# Fitting a minibinder to ribosomal protein eL31

The starting design is a helical minibinder of 86 residues that rests its first and fourth helices against the target, large ribosomal subunit protein eL31 from Hyperthermus butylicus. All structures and changes in binding described here are predictions, not measurements.

Target: MPKDKKEAIYTIPLSRVYWGRRTNRAARAIKLVRKFIARHFGVKEEDVIIHNNVNEYIWSRSIEKPPRRVTVKAVKDPETGKVKVMLIRESKIQQGQATS

Starting binder: SREERRRELFKYMMQFYLPMVNGEATKESARATLEEIEEFVKSPEGKRLVDELKRLADEIPGYKPGDDKLLDAVHSVLYRLYRLAQ

Backbone model:
């Protein structure tokens, strides 16, 4: 049940921010992460704390070109009820060995 | 080099914006970062954009995460600075 959740890992698709104007894509990407986590943890958006490494990743190429997805770990602090969101980087360098 | 100065400006723009995302910015910290940004802008248009950011920084004490109005206004001005610096 979402409201009992203490932590989870998500890969959040961000591609739909490219459907709108380029002038605010990075901002909309950050908002999308916040809304996604709030919904999945059953908390208010103001209780979602996005670690700077997530935001830096989203801005890292260009303010106009956020990544098409981001993988994060979200952890609920039981004392405050706030959810901290931290960047996780996938290691995909062994993918080719597994299938060939 | 010019490329290095552009990268430093972009870092200060992130330093200004990112604390606001979580409601962690203060008026004082934001204005200190704007003084750094101001060192990289020479044109009258750039200086006006920095002045607009200073005015928006005055609204920081009332901002809460998830209320997008102030954050969107700040992002819009930062985008214009970004484009001007290209």
């Amino acid at each position: 049940m979402p409201k009992d959740k203490k932590e989870a890992i998500y890969t959040i698709p961000l591609s739909r921010v490219y459907w709108g104007r380029r002038t605010n894509r990075a901002a909309r990407a950050i908002k999308l992460v916040r809304k996604f986590i709030a919904r999945h943890f059953g908390v208010k958006e103001e209780d979602v704390i996005i670690h700077n490494n997530v935001n830096e990743y989203i801005w890292s190429r260009s303010i106009e070109k956020p990544p098409r997805r981001v993988t994060v770990k979200a952890v609920k602090d039981p004392e405050t009820g706030k959810v901290k969101v931290m960047l996780i980087r996938e290691s995909k360098i062994q993918q080719g060995q597994a299938t060939s | 080099s010019r490329e290095e100065r552009r990268r430093e400006l972009f870092k200060y723009m992130m330093q200004f914006y990112l604390p606001m995302v979580n409601g962690e910015a203060t008026k004082e910290s934001a204005r200190a970062t704007l003084e750094e940004i101001e060192e990289f802008v020479k044109s009258p248009e750039g200086k006006r954009l920095v002045d607009e950011l200073k005015r928006l920084a005055d609204e920081i004490p009332g901002y809460k995460p998830g209320d997008d109005k102030l954050l969107d206004a700040v992002h819009s001005v930062l985008y214009r600075l970004y484009r001007l610096a290209q």

On binder helix 1, Phe10, Met14 and Tyr17 gather around the target's Trp59, while Asn22 meets a target strand. On helix 4, His75 and Tyr79 lie against the target loops carrying Thr23 and Ile63. This design is the first running best.

## 1. What does N22W+G66E do?

Binder Asn22 hydrogen-bonds to target Arg34 and the Ile50 backbone, while Gly66, in a binder loop, grazes Arg34 and Glu45. The pair is predicted to weaken binding greatly, and no reliable pose emerges. Tryptophan may be too bulky beside the strand, though the glutamate could share the blame.

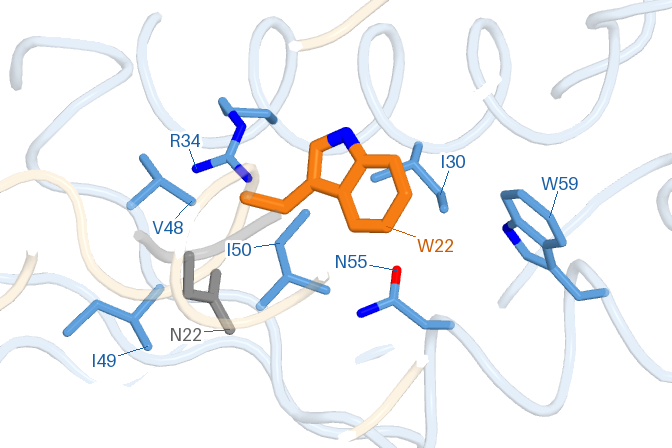
N22W near Arg34, Ile49 and Ile50, with the old side chain gray, the new one orange and target residues blue. In every panel, a dashed line is a polar contact in that particular model; a bond that most other predictions lack is treated as absent in the text.

## 2. How does G66A+D68Q fare?

Gly66 sits at the interface's edge, and Asp68 on helix 4 leans on target Lys31. Changing both is predicted to be very harmful. The pose is uncertain, but the loop may need glycine's flexibility, or the lysine may favor a negative neighbor.

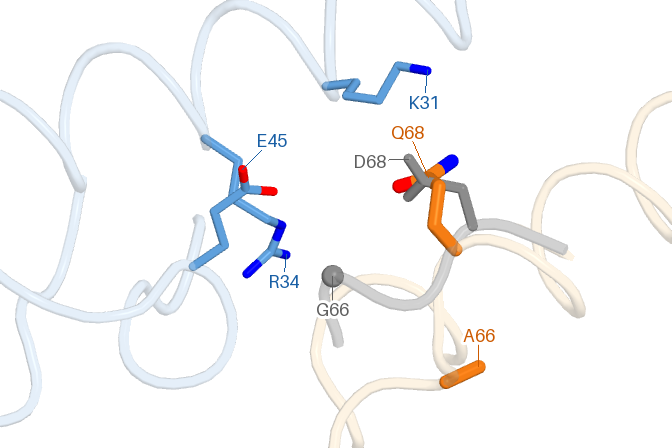
G66A+D68Q with target Lys31, Arg34 and Glu45.

## 3. What comes of N22E+P65D?

Besides its hydrogen bonds, Asn22 touches target Ile49 and Ile50, and the binder's loop residue Pro65 touches Glu46. Predicted binding is much weaker, with no dependable placement. Glutamate lacks asparagine's hydrogen-bond donor, and aspartate might repel Glu46.

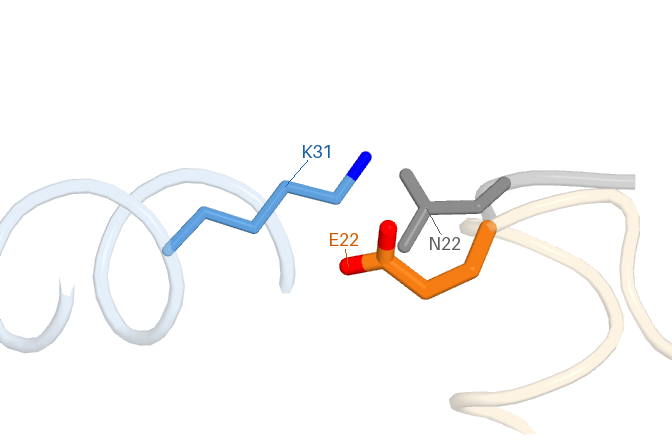
N22E with target Lys31, the old binder laid onto the new pose.

## 4. Does M13Y+V21L matter?

On helix 1, Met13 brushes target Trp59, and Val21 touches Ile30 while its backbone bonds to Arg34. The substitutions are predicted to be harmless but bring no gain, so neither is kept. Tyr13 settles on Trp59 and Leu21 adds packing against Arg34, but binder Tyr17 leaves Trp59, so gains and losses may cancel.

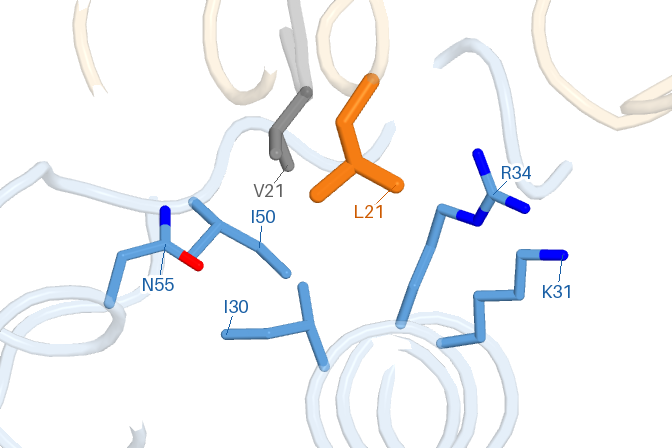
V21L with target Ile30, Arg34 and Ile50.

## 5. What happens with Y17F+D72K?

Tyr17 lies against target Trp59, and Asp72 on helix 4 forms a salt bridge with Lys31. This variant is predicted to weaken binding. Phe17 keeps Trp59 and adds Ala27 and Ile30, Lys72 turns to Asn24 and Arg28, and binder Arg83 loses its salt bridge to Glu64. Either the missing hydroxyl or a positive charge near basic target residues could be responsible.

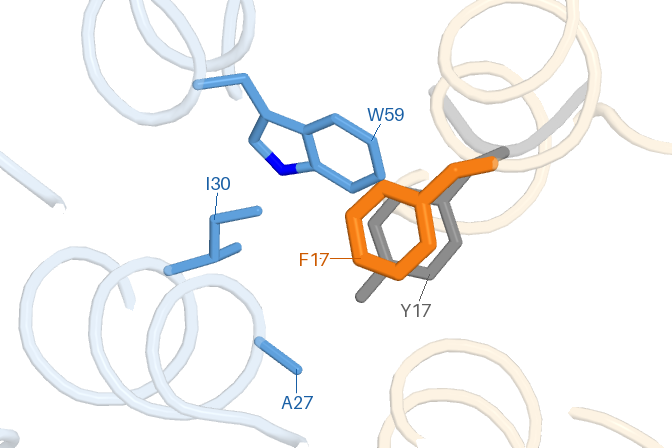
Y17F with target Ala27, Ile30 and Trp59.

## 6. What is the effect of M13F+R83Y?

Aromatic rings replace Met13, which skims target Trp59, and Arg83, the helix 4 partner of target Glu64. The change is predicted to be harmful. Losing the charge pair may matter, but without a trustworthy pose the cause stays open.

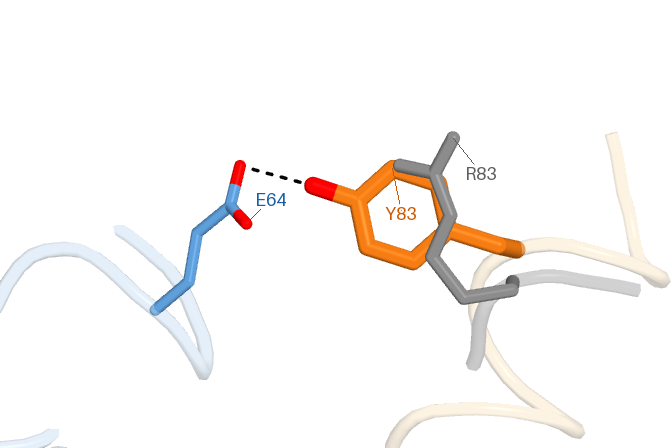
R83Y with target Glu64.

## 7. Where does N22T+R83N lead?

This variant alters both Asn22, at the target strand, and Arg83, opposite target Glu64. Binding is predicted to weaken sharply, and the pose is unresolved. Threonine is polar but may be too short to reproduce asparagine's bonds, although its effect cannot be separated from that of R83N.

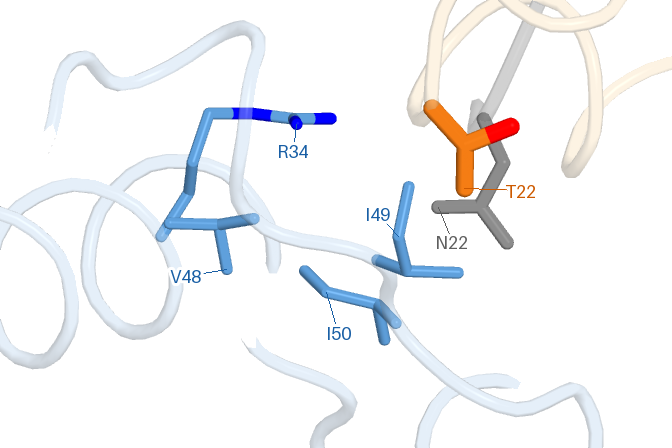
N22T with target Arg34, Ile49 and Ile50.

## 8. What does H75L do alone?

Binder His75 hydrogen-bonds to the target's Thr23 backbone and nestles against Asn24, Ala27 and Ile63. Leucine is predicted to be very harmful, leaving no convincing pose. The exposed backbone here probably needs a polar partner, which a hydrocarbon side chain cannot supply.

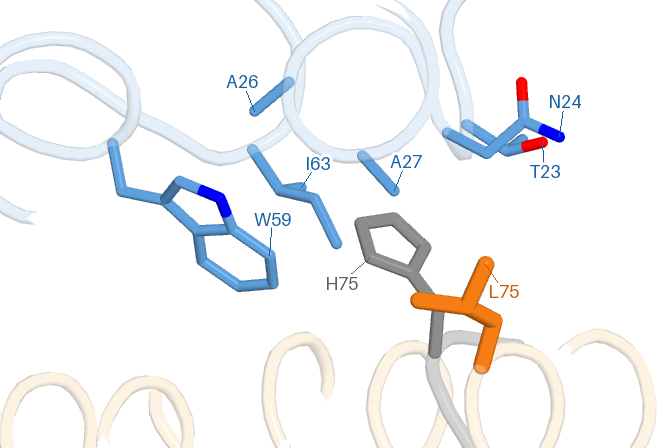
H75L with target Thr23, Asn24, Ala27 and Ile63.

## 9. How about H75Q?

An amide now replaces the His75 ring that bonds to target Thr23. It is predicted to weaken binding, though with some doubt, and is not kept. Gln75 preserves that bond and the contacts with Asn24 and Ala27, but loses Ile63. Binder Val21 also loses its bond to Arg34, suggesting that the flexible glutamine fits only with a shift elsewhere.

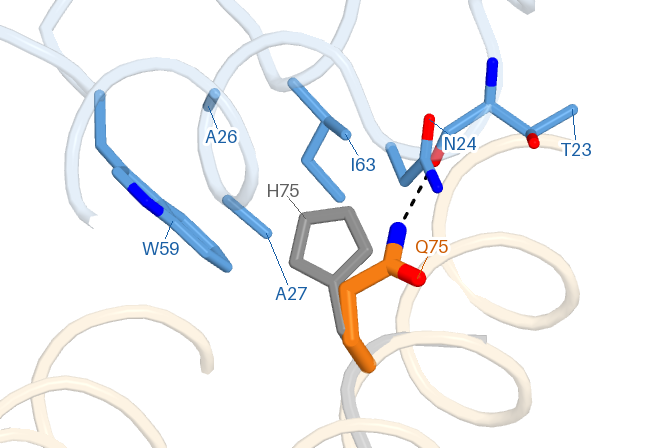
H75Q with target Thr23, Asn24, Ala27 and Ile63.

## 10. What follows from L18H+N22E?

Leu18 touches target Asn55, one helical turn from Asn22 and its bond to the Ile50 backbone. The prediction is a large loss of binding, with no clear pose. Every variant replacing Asn22 has fared very badly, which implicates that position even though it never changes alone.

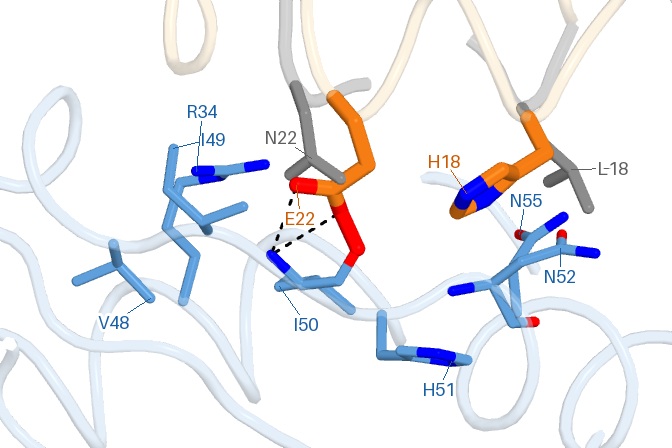
L18H+N22E with target Arg34, Ile50, Asn52 and Asn55.

## 11. Does F10M+P61D shift anything?

Phe10 rests on target Trp59, whereas Pro61 on helix 3 has no lasting target contact. Predicted binding is essentially unchanged, and the starting design remains the running best. Met10 still touches Trp59 and Asp61 makes no stable contact, so methionine seems an adequate hydrophobic stand-in.

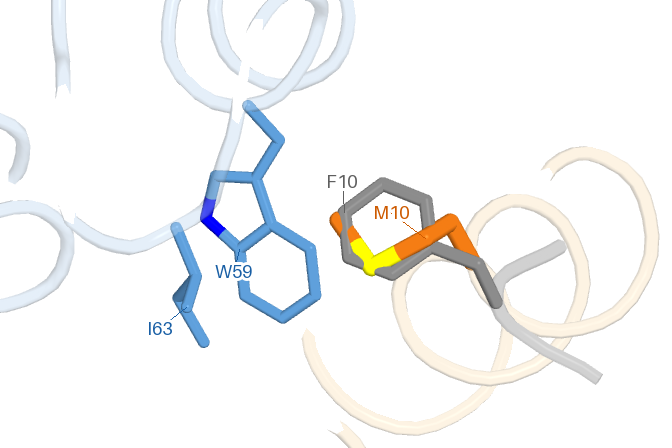
F10M with target Trp59 and Ile63.

## 12. How does F10M+Y17F compare?

Phe10 and Tyr17 both flank target Trp59. Replacing them together is predicted to be harmful. Both new residues keep Trp59, with Met10 adding Ser62 and Ile63 and Phe17 adding Ala27 and Ile30, but binder Arg83 again loses its salt bridge. Since F10M appeared tolerable in variant 11, removing the Tyr17 hydroxyl is the likelier cause.

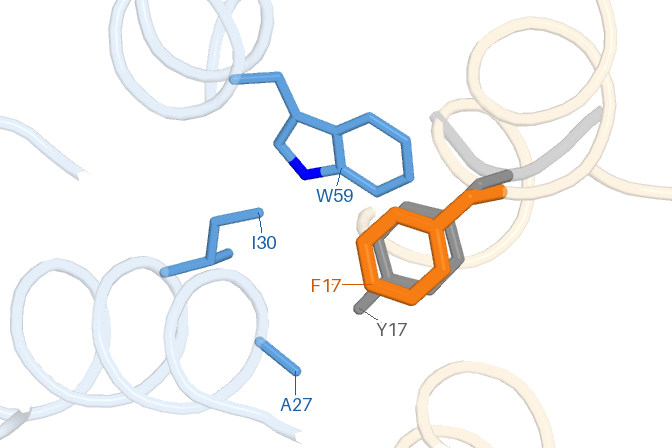
Y17F with target Ala27, Ile30 and Trp59.

## 13. What about M13L+H75E?

Met13 only brushes target Trp59, while His75 bonds to the Thr23 backbone. This pair is predicted to weaken binding severely, and the binder cannot be placed reliably. Glutamate is the main suspect, as its charge is costly to bury and it cannot donate a hydrogen bond to a backbone carbonyl.

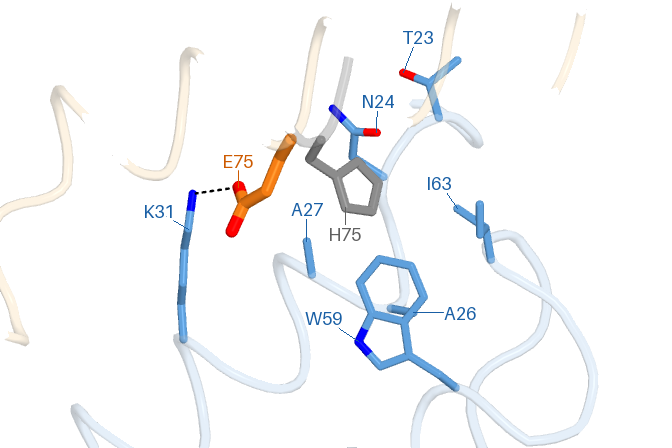
H75E with target Thr23, Asn24, Ala27 and Lys31.

## 14. What does F10Y do alone?

This substitution adds a hydroxyl to the Phe10 ring beside target Trp59. It is predicted to strengthen binding, and the variant becomes the running best. Tyr10 retains the packing, touches Ser62 and hydrogen-bonds to the backbone of Trp59 and Ile63. The hydroxyl probably fastens an already well-placed ring to the neighboring target loop.

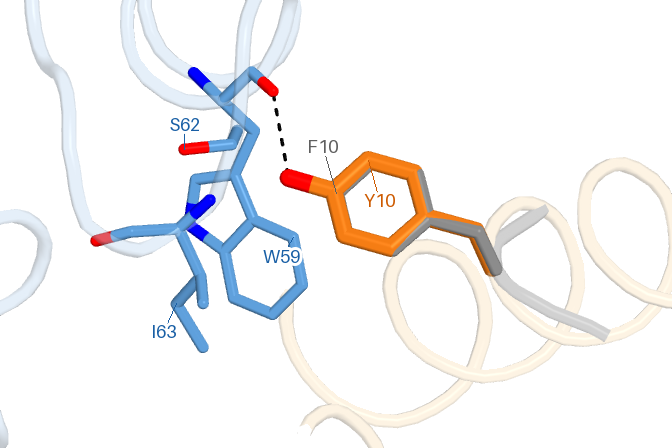
F10Y with target Trp59, Ser62 and Ile63.

## 15. How does L18Y+V21I fare?

In the running best, Leu18 touches target Asn52 and Asn55, and Val21 meets Ile30 and bonds through its backbone to Arg34. The pair is predicted to be slightly helpful and is carried forward. Tyr18 adds Glu56, Trp59 and a bond to the Asn55 backbone, while Ile21 extends to Ile50 and Asn55. Either larger side chain may help by filling spare room.

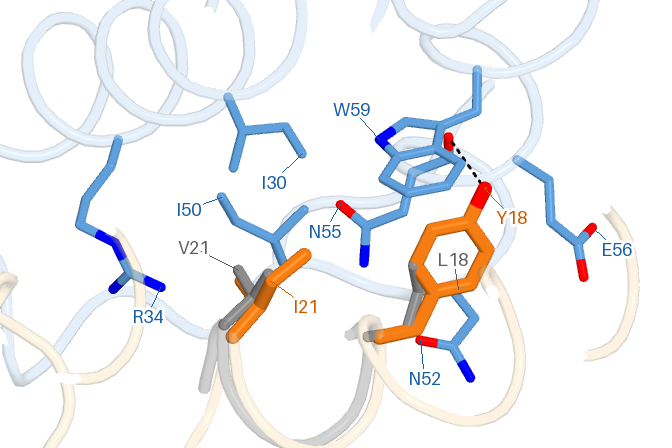
L18Y+V21I with target Ile30, Ile50, Asn55 and Trp59.

## 16. What happens with H75T?

His75 now sits against target Asn24, Ala27 and Ile63. Threonine is predicted to weaken binding greatly and is dropped. Thr75 touches Ala27 and Trp59, and binder Tyr10 loses its bond to Ile63. A short, branched side chain probably cannot reach the loop around target Asn24.

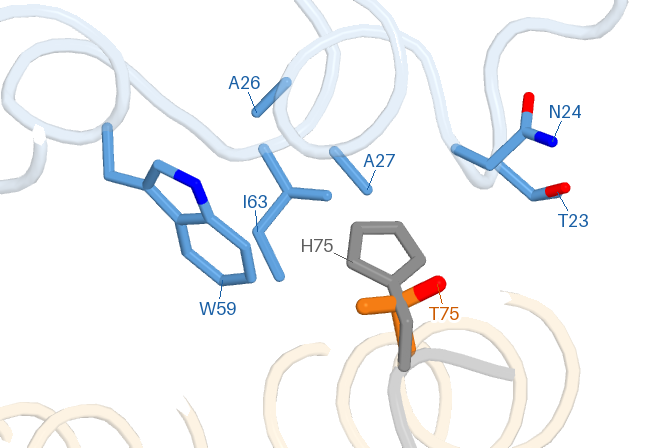
H75T with target Asn24, Ala27, Trp59 and Ile63.

## 17. What comes of D72G+H75N?

Asp72 pairs with target Lys31, a turn away from His75 and its contacts with Asn24, Ala27 and Ile63. The combination is predicted to strengthen binding and becomes the running best. Asn75 hydrogen-bonds to the backbone of Thr23, Ala26 and Ala27, while Gly72 hardly meets the target. Binder Tyr17 gains a bond to the Ala27 backbone, and the Gly66 backbone gains one to Lys31. The compact amide plausibly suits this site, but glycine may also make room, so neither earns sole credit.

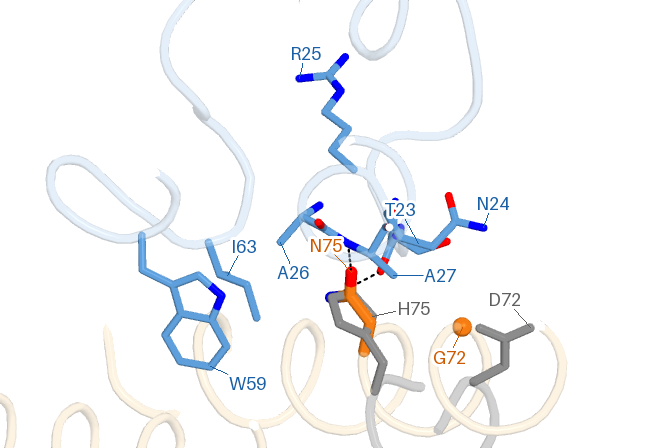
D72G+H75N with target Thr23, Asn24, Ala26 and Ala27.

## What eL31 wants from a binder

The best design overall carries F10Y+L18Y+V21I+D72G+H75N and is predicted to bind far more strongly than the start.

Final binder: SREERRRELYKYMMQFYYPMINGEATKESARATLEEIEEFVKSPEGKRLVDELKRLADEIPGYKPGDDKLLGAVNSVLYRLYRLAQ

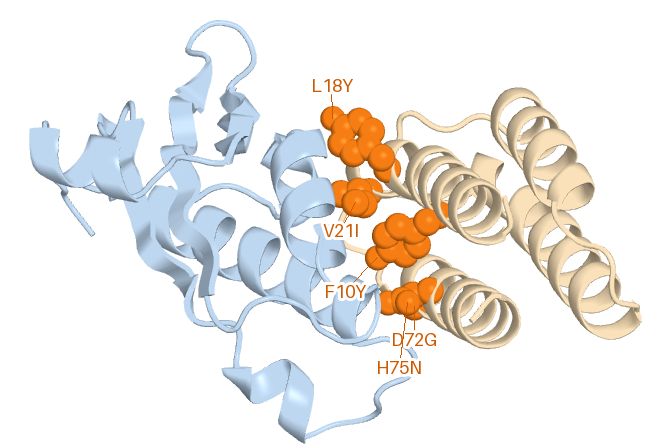
The final complex, with the target pale blue, the binder pale orange and side chains that differ from the start as orange spheres.

The predictions favor hydrophobic packing around target Trp59, combined with polar groups that reach the target's backbone. On binder helix 1, Tyr10 does both and has the clearest support. Tyr17 appears to play a similar role, with Met13 and Met14 completing the patch. Tyr18 and Ile21 together offer a small predicted gain, although Tyr18 touches only target Asn52 in the final complex. Asn22 appears best left in place against the target strand.

On helix 4, the predictions favor a neutral hydrogen-bond donor of suitable reach at position 75: histidine or, better, asparagine accompanied by Gly72. The original salt bridges from binder positions 72 and 83 are absent from the final interface, where Gly66 and Asp68 engage target Lys31.

The predictions argue against leucine, threonine and probably glutamate at binder position 75. On the less direct evidence of paired substitutions, they also disfavor replacing Asn22, removing the Tyr17 hydroxyl, or changing Gly66 and Asp68 together.